Mutations in a nanobody against a Drosophila DNA repair methyltransferase

A surface that mixes lysines and glutamates with a few nonpolar side chains poses a chemical problem: a binder must cover the nonpolar groups while accommodating charges of both signs. The site studied here, on Drosophila methylated-DNA–protein-cysteine methyltransferase, was of this kind. All structures and binding effects were model predictions, and experiments might show otherwise.

Target sequence: MWFTRNLSISINVLQNLPKSMHYGFIDSQFGRILLGVSAPGDDGNPGFIYLLYFVQKDDSTSIAKIGEHWPKVKLQEDDILIDKWRQKLFSEDKENHQIIEVAVHGTEFQVKVWKALTKVETGCTCSYAQLAEMVERPKAVRAVATTVGRNEVSILIPCHRIVSQNGQLKYGWGGQLKKQLLDFEANLG

Starting nanobody sequence: QVQLVESGGGSVQAGGSLRLSCAASGSVDNIVILGWFRQAPGKEREGVAALNTIVDTTYYADSVKGRFTVSLDNAKNTVYLQMNSLKPEDTALYYCAAGLMAKRGLLLPSRYDYWGQGTQVTVSA

Numbering was sequential along each chain, and all mutations were in the binder. Initially, binder CDR1 lay against target S8, K119 and E121. CDR2 covered target K112, A116, K119, M134 and V135, mostly helical positions, and hydrogen-bonded to E136 in a loop. CDR3 reached target Q130 and M134.

Trial 1. The predicted effect of D29S and Y59N on binding, judged against the starting design, was about neutral. In CDR1, S29 lost the hydrogen bond to target S8 but kept the backbone bond to K119. In CDR2, the shorter N59 no longer bonded to target E136. Neither lost bond appeared essential, and the starting design remained the running best.

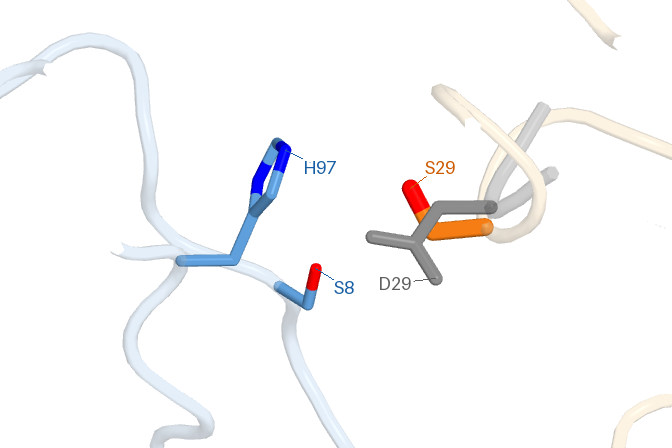
D29S near target S8 and H97, with the old side chain gray, the new one orange and target residues blue. Dashes in these pictures mark polar contacts in a single prediction; the text follows the consensus of the predictions, so the two can differ.

Trial 2. When it came to N30R, V32P and T57D, predicted binding got much worse. No reliable pose emerged. Binder N30 had bonded to the backbone of target K119, V32 had rested against that lysine, and T57 had bonded to target E136. Proline may have distorted CDR1, or aspartate may have repelled E136.

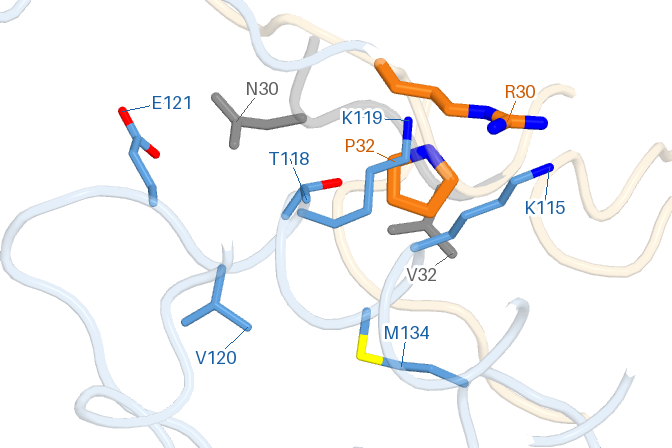
N30R and V32P, overlaid on the earlier pose, near target K119, E121 and M134.

Trial 3. With N30Q and Y59D, the complex was predicted to be far less stable. It could not be placed with confidence. Glutamine lengthened the side chain bonding to the target K119 backbone, while aspartate replaced a hydrogen-bond donor to target E136. Since N59 had been tolerated, charge repulsion seemed likelier than the lost bond alone, although Q30 may have contributed.

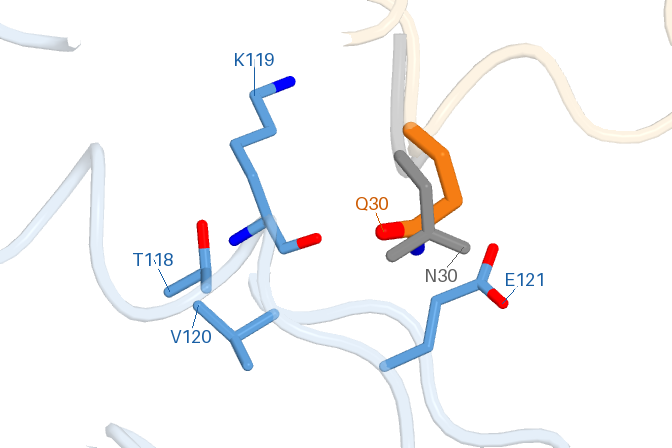
N30Q near target T118, K119, V120 and E121.

Trial 4. The effect of D29F and N30H on modelled binding was an improvement. F29 exchanged a hydrogen bond to target S8 for packing against it and retained the backbone bond to K119. H30, like the asparagine, bonded to the target K119 backbone and lay against E121. The rings plausibly covered more surface. Both mutations entered the running best.

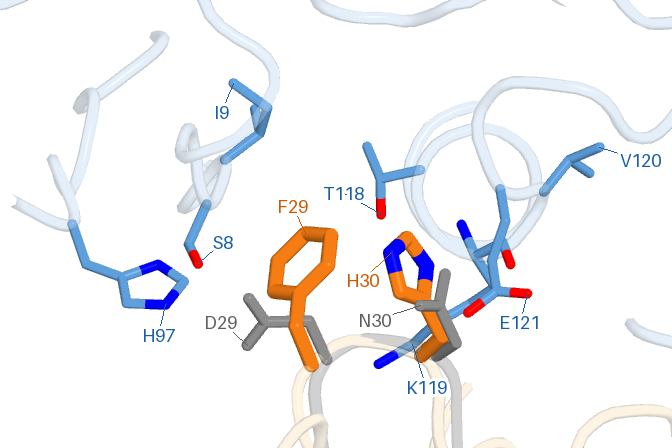
D29F and N30H near target S8, H97, K119 and E121.

Trial 5. For R104G and G105D in CDR3, predicted binding got better. Position 104 only grazed target E133 before and after, and position 105 had no persistent partner, so the contacts did not explain the gain. Altered loop shape or net charge may have mattered. Both mutations were carried forward.

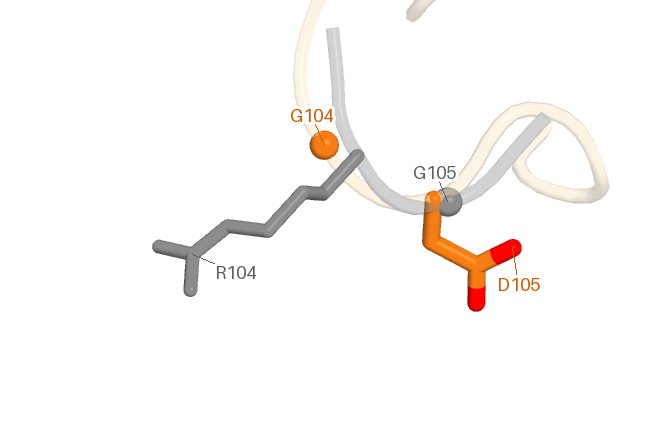
R104G and G105D, with no target residue close enough to be drawn.

Trial 6. Once the binder acquired I54W and T57R, the computed complex was much less stable. No dependable pose was found. Binder I54 had nestled among target A116, K119 and M134, where tryptophan was perhaps too large. Arginine, though opposite in charge to target E136, was much longer than the threonine that had bonded to it.

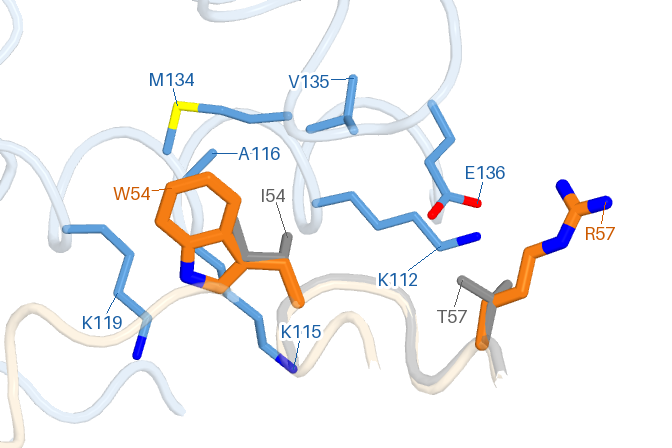
I54W and T57R, overlaid on the earlier pose, near target A116, K119, M134 and E136.

Trial 7. The predicted effect of H30S and M101F, judged against the running best, was a reduction in binding. H30 had been bonding to the backbone of target T118 and K119; serine bonded to E121 instead and stopped packing against K119. In CDR3, F101 kept methionine's contacts with target Q130 and M134. The changed contacts suggested position 30 as the cause, without isolating it.

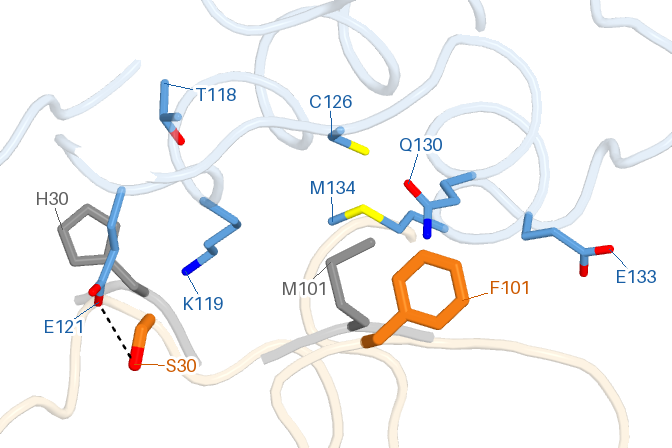
H30S and M101F near target T118, K119, E121, Q130 and M134.

Trial 8. As for L100F and K103L in CDR3, modelled binding got far worse. Position 100 still only brushed target E121. L103 touched target Q130 as well as E133, but lacked the lysine's complementary charge. Binder H30 also lost its packing against target K119, and I31 its backbone bond, suggesting that CDR1 had shifted.

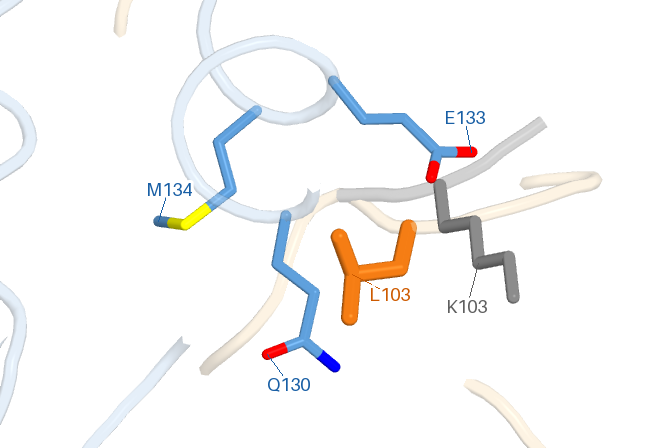
K103L near target Q130, E133 and M134.

Trial 9. Given N52Y and L100M, the complex was expected to be far less stable. Its arrangement was uncertain. In CDR2, N52 had bonded to both target E136 and the M134 backbone, a compact arrangement that tyrosine probably could not reproduce. L100 had hardly met target E121, but its replacement could not be excluded as a cause.

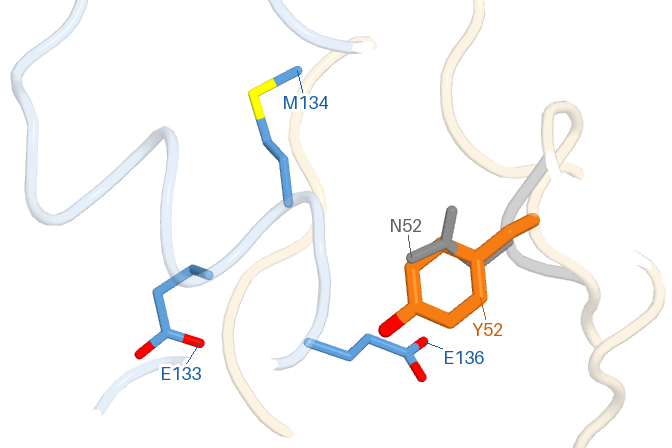
N52Y, overlaid on the earlier pose, near target E133, M134 and E136.

Trial 10. The computed effect of S27N, T57N and L106F on binding was an improvement. In CDR1, N27 hydrogen-bonded to target E121, which serine had scarcely reached. N57 preserved threonine's bond and packing with target E136, and F106 in CDR3 turned a marginal contact with E136 into packing. Neutral donors and a covering ring apparently suited these glutamates. All three mutations joined the running best.

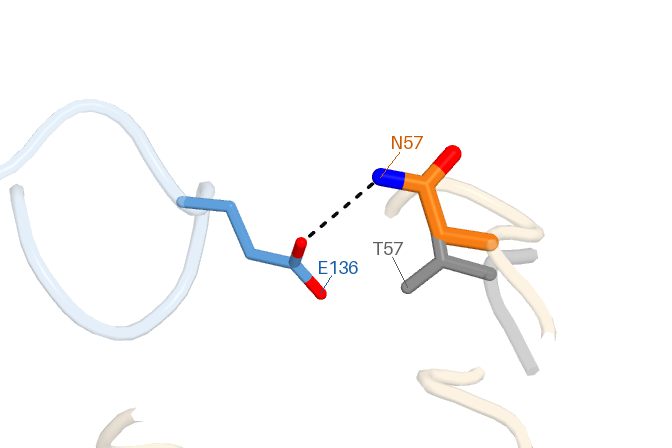
T57N beside target E136.

Trial 11. When it came to I54F and G104D, predicted binding got much worse. No credible pose remained. A rigid ring may not have fitted where I54 had contacted target K112, A116, K119 and M134. Aspartate also placed a negative charge where glycine had skimmed target E133.

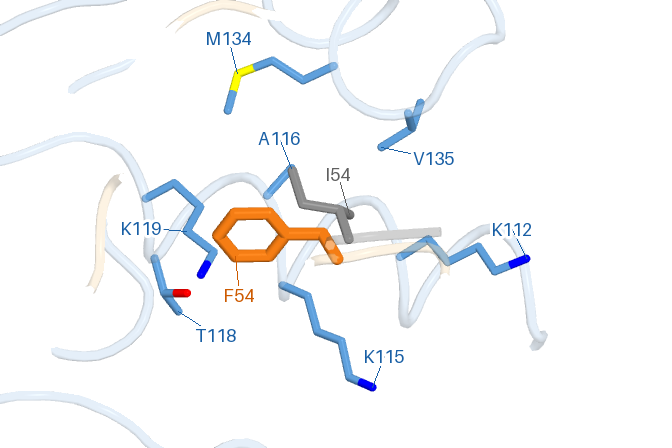
I54F, overlaid on the earlier pose, near target K112, A116, K119 and M134.

Trial 12. With H30Y, I54F and F106Y, the modelled complex was far less stable. Again the binder could not be placed reliably. The tyrosines enlarged rings that had lain against target K119 and E121 (position 30) and E136 (position 106). The recurrence of I54F strengthened the suspicion of crowding near target A116 and M134.

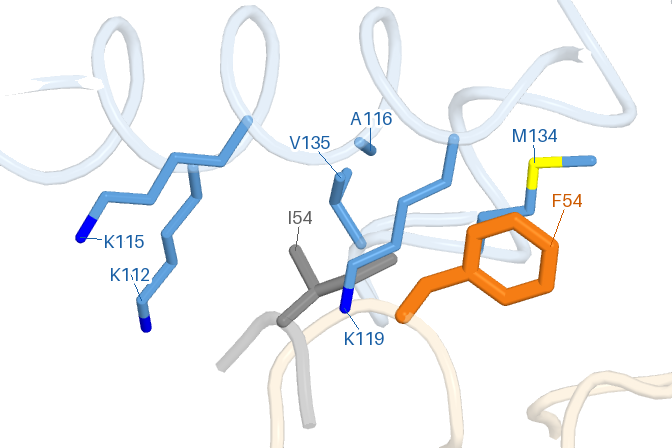
I54F near target K112, A116, K119 and M134.

Trial 13. The predicted effect of F29T, T53Y and Y59R was a large reduction in binding. T29 kept the backbone bond to target K119 but lost the ring's packing against S8 and H97. In CDR2, Y53 bonded to and leaned on target K119, which threonine had barely reached, and R59 replaced tyrosine's bond and packing with a salt bridge to target E136. These new interactions apparently did not offset the lost aromatic contacts.

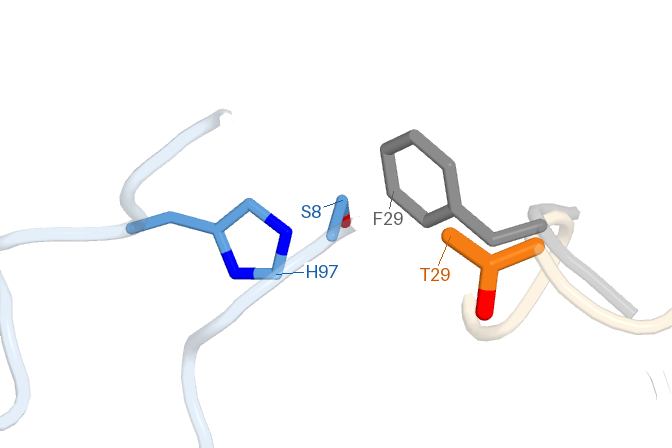
F29T near target S8 and H97.

Trial 14. For I54L and Y59D, computed binding got far worse. The pose was unresolved. Leucine kept isoleucine's size but moved its branch within the patch around target A116 and M134. Aspartate again replaced the tyrosine bonding to target E136, so repulsion was a plausible cause shared with trial 3.

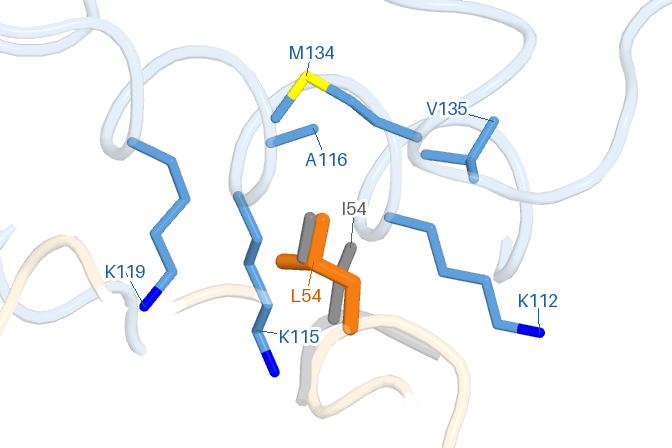
I54L near target K112, A116, K119 and M134.

Trial 15. After N27K and V55P, the complex was predicted to be much less stable. Despite its opposite charge, K27 made no lasting contact with target E121, asparagine's former partner. In CDR2, P55 retained target K112 and E136 but lost V135, and binder M101 left target Q130. Proline may have reshaped the loop.

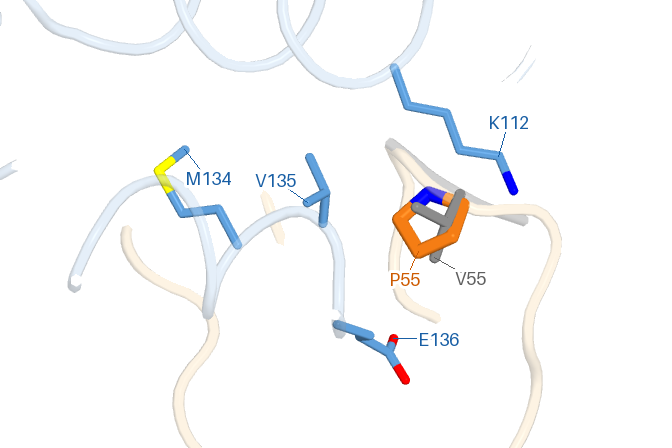
V55P near target K112, M134, V135 and E136.

Trial 16. The effect of H30Y, N52H and M101H on modelled binding was a large reduction. Y30 still packed against target K119 and E121. H52 kept the bond to the target M134 backbone but lost that to E136, and H101 lost methionine's contacts with Q130 and M134. Binder F29 gained target I9 and T118, but I31 lost its K119 backbone bond, and N57 and Y59 their packing on E136, suggesting a broad rearrangement.

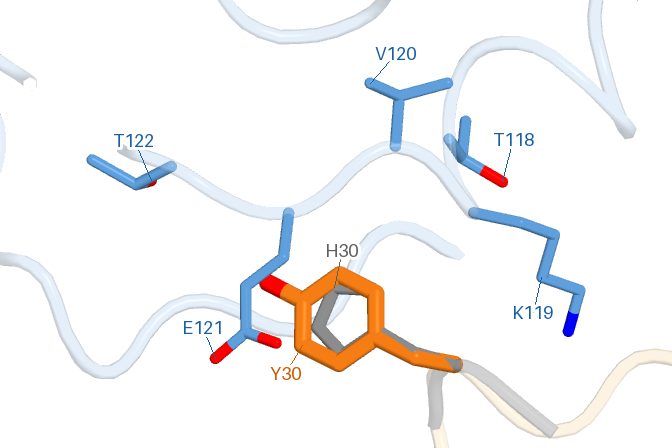
H30Y near target T118, K119 and E121.

Trial 17. As for T53V and I54V, predicted binding stayed about where it was. Position 53 remained barely in contact with target K119. V54 kept target A116 and K119 while losing K112 and M134, so a smaller side chain with isoleucine's beta-branching seemed tolerable. The running best was unchanged.

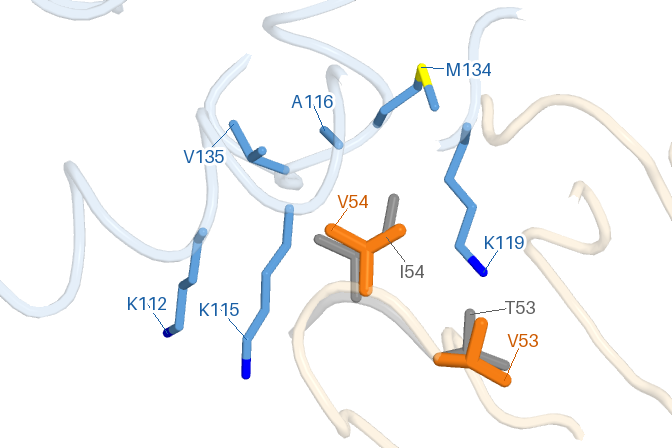
T53V and I54V near target K112, A116, K119 and M134.

The best design overall came from trial 10 and carried S27N, D29F, N30H, T57N, R104G, G105D and L106F. It was predicted to bind far better than the starting design, with a confidently modelled interface.

Final sequence: QVQLVESGGGSVQAGGSLRLSCAASGNVFHIVILGWFRQAPGKEREGVAALNTIVDNTYYADSVKGRFTVSLDNAKNTVYLQMNSLKPEDTALYYCAAGLMAKGDFLLPSRYDYWGQGTQVTVSA

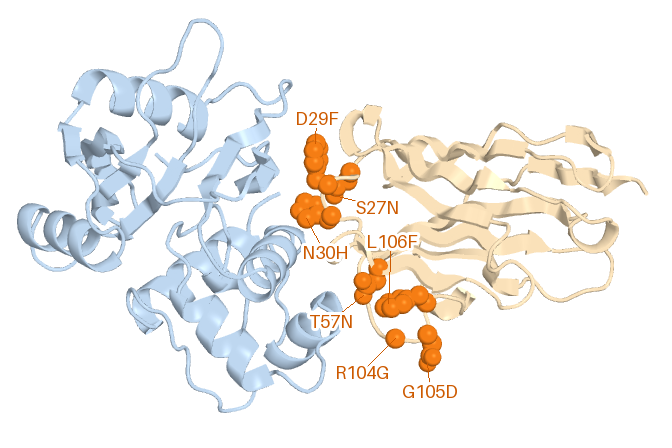
The final complex, with the target pale blue, the binder pale orange and side chains differing from the start as orange spheres.

Although no mutation was tested alone, the predictions favored a recognizable pattern. In CDR1, this meant backbone bonds from binder positions 29 and 31 to target K119, F29 against S8 and H97, H30 against K119 and E121, and a neutral donor, N27, for E121. The nonpolar patch around target A116, M134 and V135 suited beta-branched aliphatic residues at binder positions 54 and 55, with M101 covering Q130 and M134. Target E136 was best served by neutral donors (N52, N57 and Y59) and the F106 ring. The predictions disfavored combinations containing aromatics at 52 or 54, leucine at 54, proline at 32 or 55, or aspartate at 57, 59 or 104, near target glutamates. Variants that introduced arginine or lysine near E121 or E136 also fared poorly, so fit appeared to matter more than simply adding an opposite charge.